The binder covers a largely hydrophobic surface of a transcription factor domain-containing protein from Clonostachys, formed by helical segments and the extended N-terminus beside them. It is a 66-residue minibinder that lays its first helix across this surface, with the following loop along the target's N-terminus and its third helix at the edge. Nothing here has been measured: both the structures and the effects of the edits come from computational prediction.

The target sequence is MFPILDARDFTLQYMEYLGRNVMDQGPSPFKSVLYAVYACAANMLSVARGTHVSHDGTEYFELALFNHYQNLRHCGVEEVQCLAILSTCAASWNNLSESWKLAGQAVRAAQDLGLHINFEGCENDQSRSRLWWCVFTLNSCLSSCLGRPAGIVETDYNCRVPDVVEESPSLLQQAPNRPGNR

The binder starts as MSEKLLIAVFILLDILMSDDLSDEEKKKHAKAIRDLFGDDAEEIFDVVSDYFKKVTGEDVDPILRA

Predicted structure:
Amino acid sequence: MFPILDARDFTLQYMEYLGRNVMDQGPSPFKSVLYAVYACAANMLSVARGTHVSHDGTEYFELALFNHYQNLRHCGVEEVQCLAILSTCAASWNNLSESWKLAGQAVRAAQDLGLHINFEGCENDQSRSRLWWCVFTLNSCLSSCLGRPAGIVETDYNCRVPDVVEESPSLLQQAPNRPGNR
Amino acid sequence: MSEKLLIAVFILLDILMSDDLSDEEKKKHAKAIRDLFGDDAEEIFDVVSDYFKKVTGEDVDPILRA
């Protein structure tokens, strides 16, 4: 599975966000991702330190969901990123059913954006392809772990595996295996 | 821990949990965090290292502090 976020792109978006004045008063797609990041990181801090009272991750988790549902009319990769990060956060709390549901929503959001297909005439976008395979893998792993349907049929997507894997096919002497089963 | 340090903690988790990045690529990201956060990077690495030890039993310090 590739990282959910491109670290450079996210850092630049965050710096741009900090540079804006207080005119951004409402929910936004970037805020949803930011709150999801805080939720996951606050949970990590709590686990790492062992003595943290930790309700901070839960509050950020709820803020991320609230912000996400306020932006349902805005289709963007932020919706997918937010849901995927929240899925990993719920898994870290051993809330596997909630994690699985969020991963399924992330897949639906990715399909709504067409991340699962390569459009004719479009440039090969590695970031979109990586995000699709990230949520595909997350959903498939959780479904397998819980013995539940993945809800994705192989004929429903044609997104290529990102180029890094394609650079070594001759060493493998075989066609790529199932694309989402990392 | 400040909000930007929390962001760095998550970015490292996201990278370290990846199966599709090489150790060399992961080390490059850790170096970028060191360059960006300076002295604060040690606190970030301590949290991430302790997390992985407790959750997976893995020692990620060779990647973080290379």
């Amino acid at each position: 599975m590739f990282p959910i976020l491109d670290a450079r792109d996210f850092t630049l978006q965050y710096m741009e966000y900090l540079g804006r004045n207080v005119m951004d008063q409402g929910p936004s797609p970037f805020k949803s991702v930011l709150y999801a990041v805080y939720a996951c990181a606050a949970n990590m801090l709590s686990v790492a330190r062992g003595t943290h009272v930790s309700h901070d991750g839960t509050e950020y988790f709820e803020l991320a969901l609230f912000n996400h549902y306020q932006n349902l009319r805005h289709c963007g990769v932020e919706e997918v990123q937010c849901l995927a990060i929240l899925s990993t956060c719920a898994a870290s709390w051993n809330n596997l059913s909630e994690s699985w549901k969020l991963a399924g929503q992330a897949v639906r959001a990715a399909q709504d954006l067409g991340l699962h297909i390569n459009f004719e005439g479009c440039e090969n976008d590695q970031s979109r392809s990586r995000l699709w395979w990230c949520v595909f893998t997350l959903n498939s792993c959780l479904s397998s772990c819980l013995g539940r349907p993945a809800g994705i049929v192989e004929t429903d997507y044609n997104c290529r595996v990102p180029d890094v894997v394609e650079e070594s096919p001759s060493l493998l002497q075989q066609a790529p295996n199932r694309p989402g089963n990392r | 821990m400040s909000e930007k340090l929390l962001i760095a903690v998550f970015i490292l988790l996201d990278i370290l949990m990846s199966d599709d990045l090489s150790d060399e690529e992961k080390k490059k990201h850790a170096k970028a965090i060191r360059d960006l956060f300076g002295d604060d990077a040690e606190e970030i690495f301590d949290v991430v290292s302790d997390y992985f030890k407790k959750v997976t039993g893995e020692d990620v310090d060779p990647i973080l502090r290379a």

Each variant is compared with the parent sequence, the best design up to that point.

Of the parent sequence and the L6N+S18D variant, the parent is predicted to be the better binder by far. Binder L6 lies against target Y38 and A41, while binder S18 hydrogen-bonds to the backbone of target M1. The model cannot place the variant reliably. A polar amide on a hydrophobic patch could be responsible, as could the new charge in the loop.

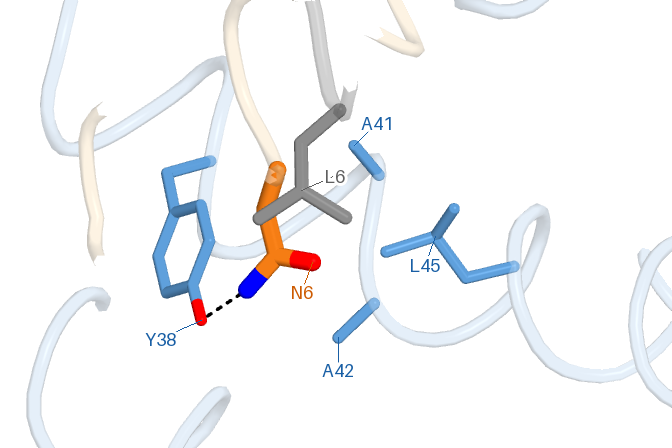
L6N beside target Y38, A41, A42 and L45, with the old side chain gray, the new one orange and target residues blue. Here and below, any dashes link polar atoms that lie close in one sampled model; a bond that most other predictions lack is treated as absent in the text.

V9P+D14E, compared with the parent, produces much looser predicted binding, with no trustworthy docking. Binder V9 rests on target A41 and M44, and binder D14 accepts hydrogen bonds from the backbone of target I4 and L5. Proline probably disrupts the first helix, and the longer glutamate may overshoot those backbone groups.

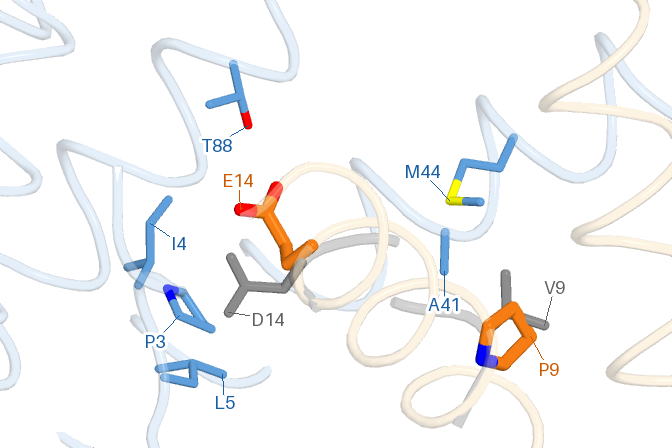
V9P+D14E, overlaid on the parent's pose, near target P3, I4, L5, A41 and M44.

V9F+F10L seems to diminish modelled affinity sharply, leaving the binder's position uncertain. In the parent, binder F10 sits among target L5, V37, C40 and I85. Leucine may underfill that pocket, while a ring at binder position 9 may crowd the space over target A41 and M44.

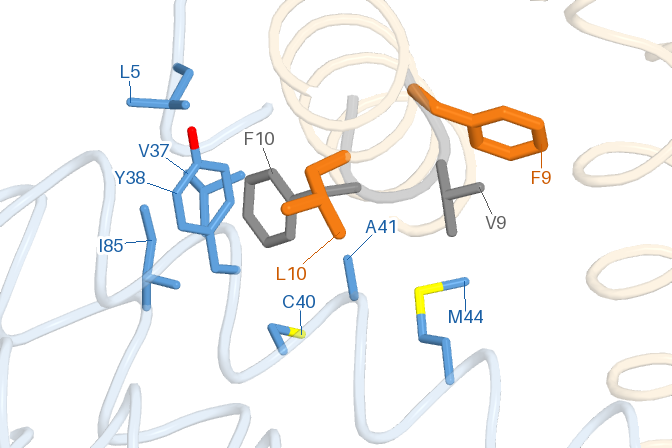
V9F+F10L, overlaid on the parent's pose, with target L5, V37, C40, A41, M44 and I85.

I7V+S18M, placed in the parent, shifts predicted binding very unfavorably. Binder I7 contacts target F10, Y14, L34 and Y38, and valine is one carbon smaller. Methionine at binder position 18 lacks the hydroxyl that suits hydrogen bonding to target M1. No dependable complex emerges to show which matters more.

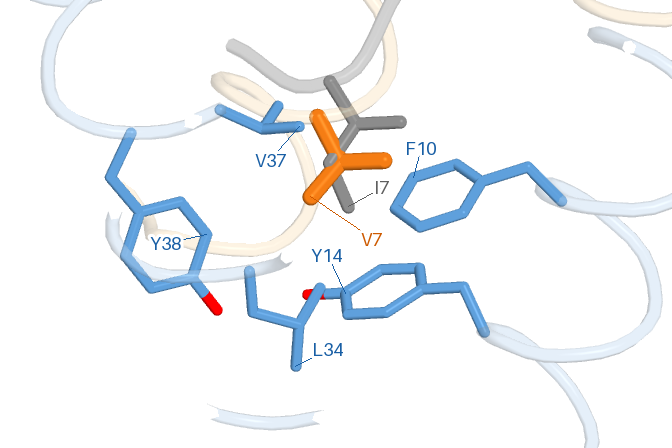
I7V among target F10, Y14, L34, V37 and Y38.

When L6F+F10L is applied, the model expects contact with the target to weaken greatly, and it settles on no clear arrangement. The edits add bulk against target Y38 and A41 and take the ring out of the pocket by target I85. F10L has now failed with two different partners, which casts suspicion on it without isolating it.

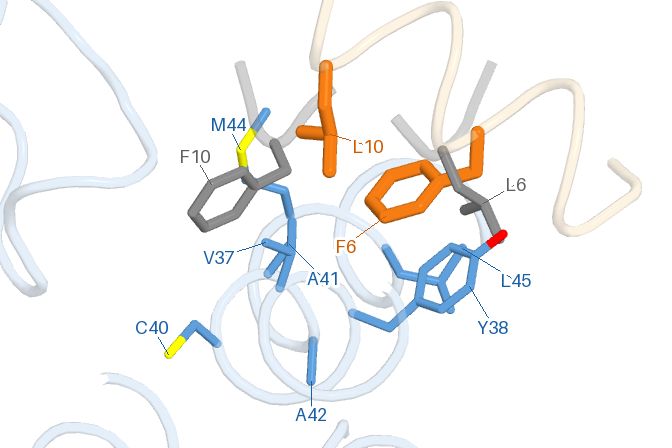
L6F+F10L against target V37, Y38, C40, A41 and M44.

Between the parent and D14Q+D20E, the computed advantage lies with the parent. Binder Q14 keeps the hydrogen bond to the backbone of target I4 but loses the one to L5. Binder E20 still lies on target M1 and F2, but the bonds from binder positions 19 and 20 to M1 disappear, and binder V9 leaves target A41. A looser hold on the target's N-terminus is a plausible cause.

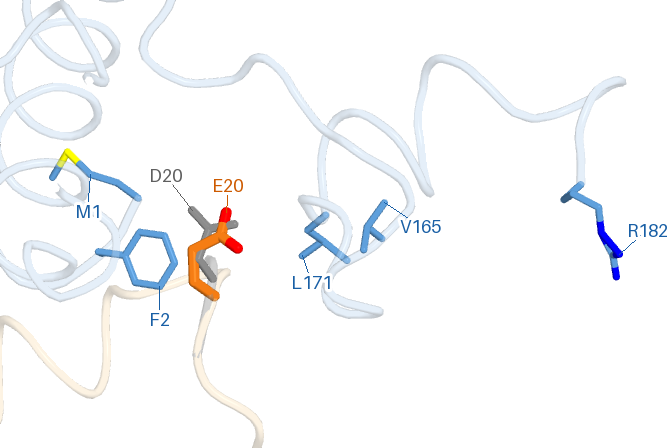
D20E near target M1, F2 and V165.

E3I+E43Q gives far looser computed binding than the parent, and no credible placement. Binder E3 hydrogen-bonds to target Y38, which an isoleucine side chain cannot do, while binder E43 only grazes target R49. Both edits remove a negative charge, but these modest contacts do not readily explain so large a loss.

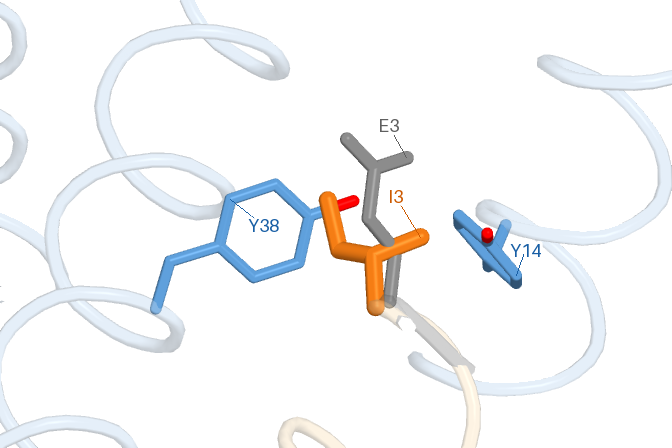
E3I, overlaid on the parent's pose, beside target Y14 and Y38.

F10Y+D20E appears to enhance predicted affinity, and this variant becomes the parent. Binder Y10 occupies the same pocket of target L5, V37, C40 and I85, perhaps filling it more fully. Binder E20 stays on target M1 and F2, and positions 19 and 20 lose the same bonds to M1 as before, so that loss is evidently tolerable. The contacts show no clear source for the gain, though the comparison makes D14Q the likelier liability in D14Q+D20E.

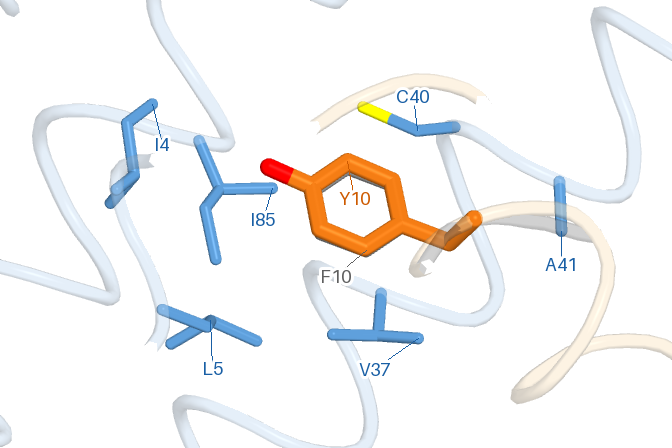
F10Y in the pocket of target L5, V37, C40 and I85.

Y10F+D14N moves predicted binding strongly in the unfavorable direction, and the docking becomes unreliable. Phenylalanine at binder position 10 worked in the starting design, so suspicion falls mainly on N14. Asparagine matches aspartate in size, but trades an accepting oxygen for a donor and loses the charge, probably a poor exchange opposite the backbone NH groups of target I4 and L5.

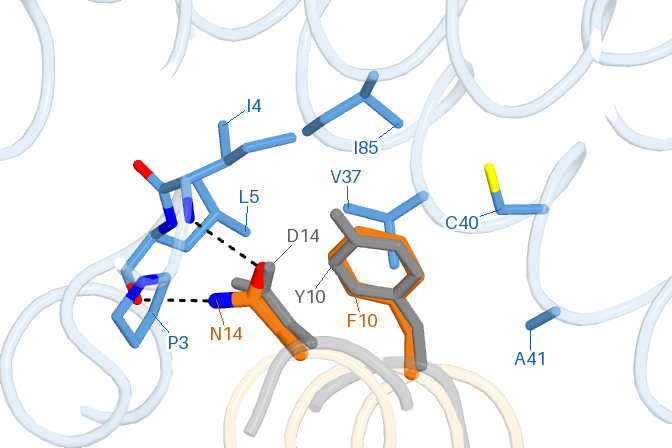
Y10F+D14N with target P3, I4, L5, V37, C40 and I85.

With I7L+Y51G, the modelled interaction should weaken severely, and no well-defined complex forms. Leucine changes the branching against target F10, Y14, L34 and Y38. Glycine removes the binder ring that covers target M44 and V47 and may destabilize the third helix, making it the more drastic edit chemically.

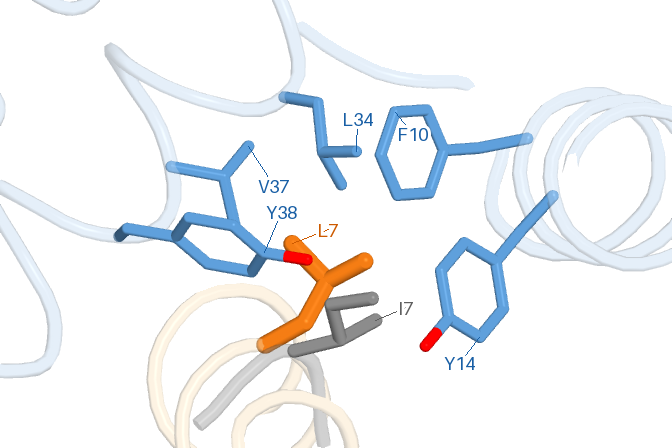
I7L, overlaid on the parent's pose, among target F10, Y14, L34 and Y38.

Of the parent and V9M+L21F, the parent is again the far better binder in the prediction. Binder M9 reaches target M44 but no longer A41, while binder F21 remains on target P3. Binder D14 loses its packing on target I4 and its bond to L5, and binder D19 its bond to target M1. The larger side chains may be pushing the binder out of register.

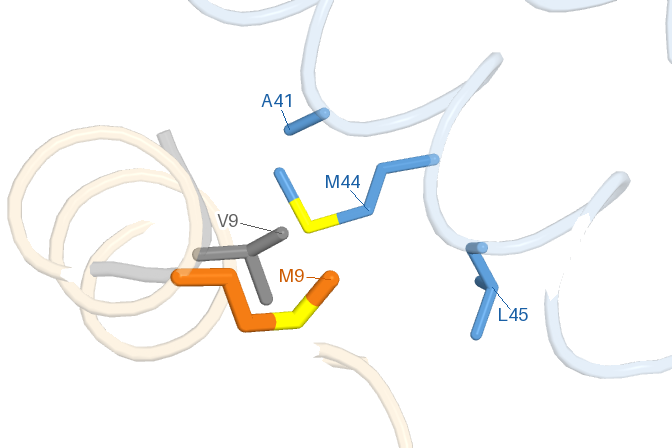
V9M over target A41, M44 and L45.

E43D+D50N produces predicted binding about equivalent to the parent's, and is not kept. In this parent, binder E43 forms a salt bridge with target R49, which the shorter aspartate does not sustain. Binder N50 rests on target A48 as D50 did. Neither the bridge nor the charge at position 50 appears essential.

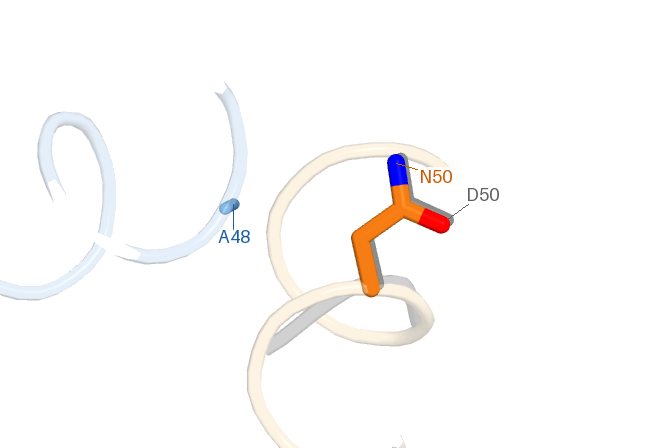
D50N next to target A48.

I11T+D19E seems to reduce computed affinity. Binder I11 only brushes target A7, F10 and T11, and threonine brushes F10 alone. Binder E19 gives up the hydrogen bond that D19 makes to the backbone of target M1, perhaps because it is too long. Target R49 also switches its salt bridge from binder E43 to D50.

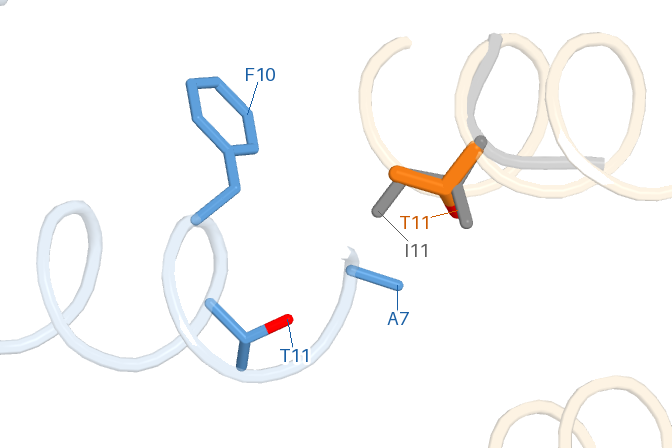
I11T facing target A7, F10 and T11.

E3K+V48E shifts modelled binding far for the worse, without a convincing bound structure. Lysine reverses the charge of the binder residue that bonds to target Y38. Binder V48 hardly reaches target M44, so any harm from glutamate there may come through the binder's own packing.

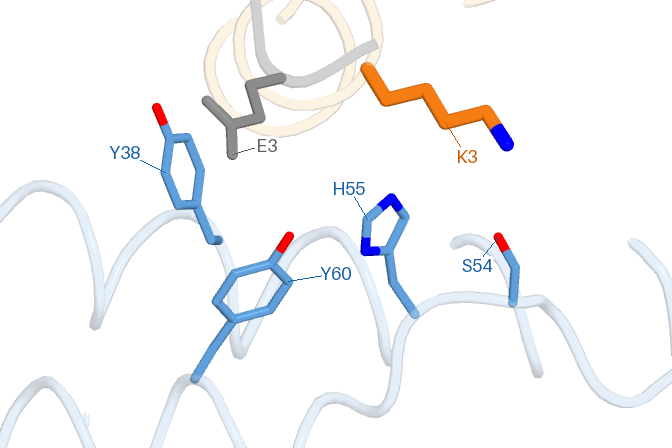
E3K, overlaid on the parent's pose, near target Y38, H55 and Y60.

When E3Q+K54I is applied, binding is expected to weaken. Binder Q3 preserves the hydrogen bond to target Y38. Binder I54 touches target V47 but cannot replace the lysine's bonds to the backbone of target V47 and A48, which seems the likelier cost. Binder Y10 and I11 gain some packing, while binder V9 and D14 lose some.

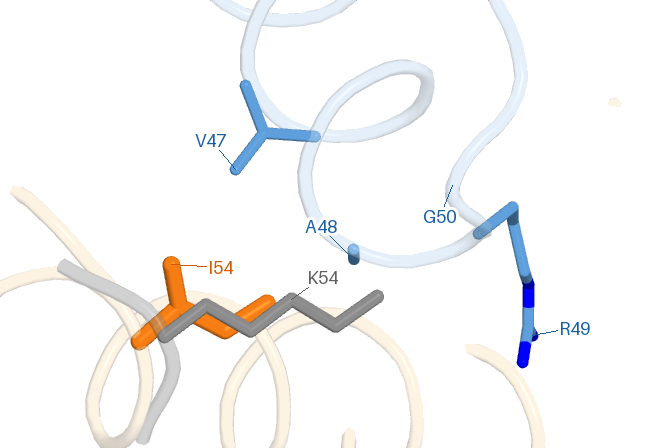
K54I beside target V47, A48, R49 and G50.

Of the parent and I7V+E20M, the predicted better binder is the variant, which becomes the new parent. Binder V7 keeps target F10, Y14 and Y38 but releases L34, and binder E3 gains a hydrogen bond to target Y60. Binder M20 lies on target M1 and F2, hydrophobic neighbors that plausibly suit it better than a carboxylate. Neither edit can take sole credit, but valine is tolerated here, which points toward S18M in the earlier I7V+S18M failure.

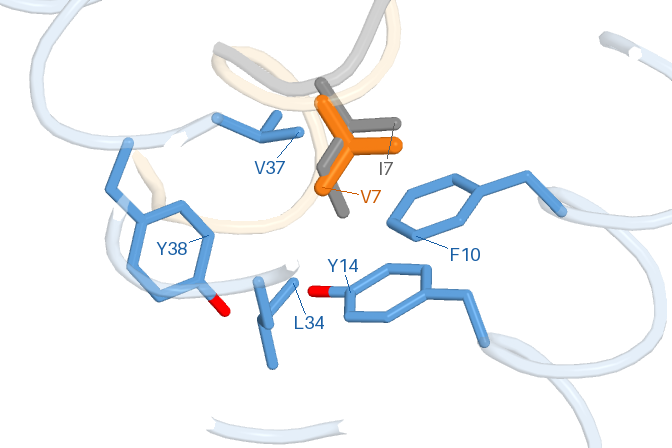
I7V with target F10, Y14, L34 and Y38 around it.

I11L+D14Q yields looser predicted binding than the parent. Binder L11 extends its reach from target A7 to L5 and F10. Binder Q14 this time keeps its bonds to the backbone of target I4 and L5, but no longer packs on I4. Binder V9 lifts off target A41 and M44, and binder E3 loses target Y60, suggesting that the helix has shifted.

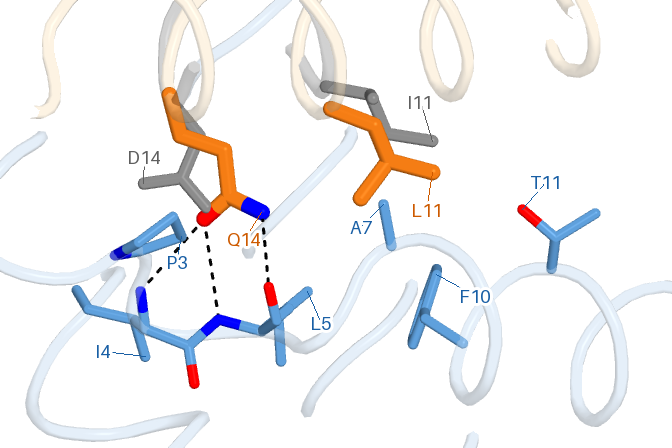
I11L+D14Q with target P3, I4, L5, A7 and F10.

E3L+V9I seems to leave modelled affinity intact, and the parent stays. Binder L3 lies against target Y38 without the bond to Y60, so a polar residue appears optional here. Binder I9 retains both target A41 and M44, as the methionine did not.

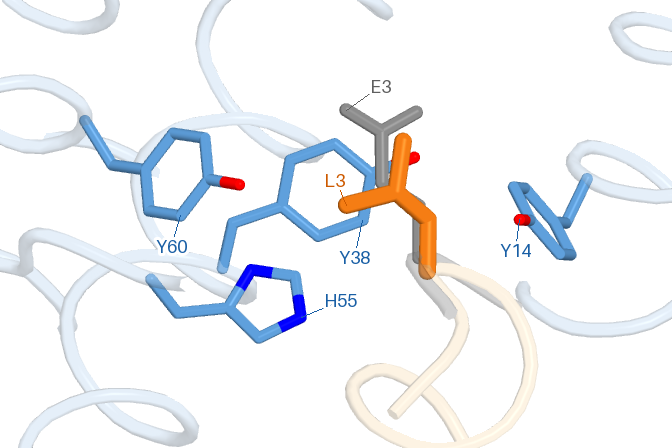
E3L near target Y14, Y38, H55 and Y60.

The best design overall differs from the start by I7V+F10Y+D20M, and is predicted to bind far better, with a confidently modelled interface.

Its sequence is MSEKLLVAVYILLDILMSDMLSDEEKKKHAKAIRDLFGDDAEEIFDVVSDYFKKVTGEDVDPILRA

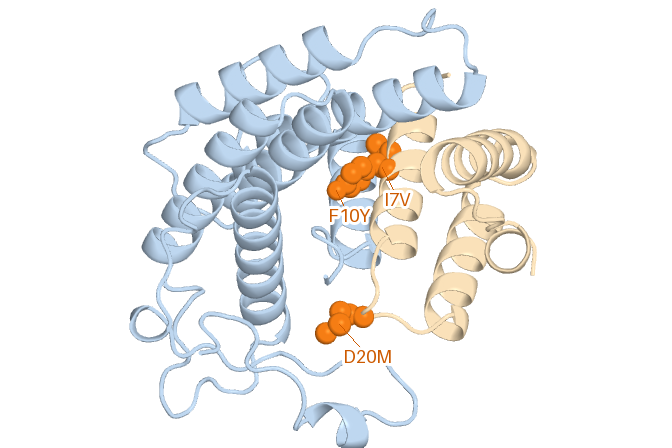
The whole final complex, with the target pale blue, the binder pale orange and the side chains that differ from the start as orange spheres.

Because the edits came in pairs, the preferences at single positions are inferences. The predictions favor a hydrophobic face on the binder's first helix: leucine at 6 against target Y38 and A41, valine or isoleucine at 7 against the target's aromatic residues and at 9 over target A41 and M44, and an aromatic ring at 10, tyrosine in the best design, in the pocket of target L5, V37, C40 and I85. Along the target's N-terminus they favor binder D14 against the backbone, as every variant replacing it fares worse, together with the short polar S18 and D19 and a methionine at 20 on target M1 and F2. On the third helix, they favor keeping binder Y51 over target M44 and V47, and K54 within reach of the target backbone. Binder positions 3, 43 and 50 allow some latitude. What they discourage is proline or glycine in the contacting helices, long or bulky residues at 9, leucine at 10, and giving up the hydrogen bonds that binder positions 14, 18 and 54 make to the target's backbone.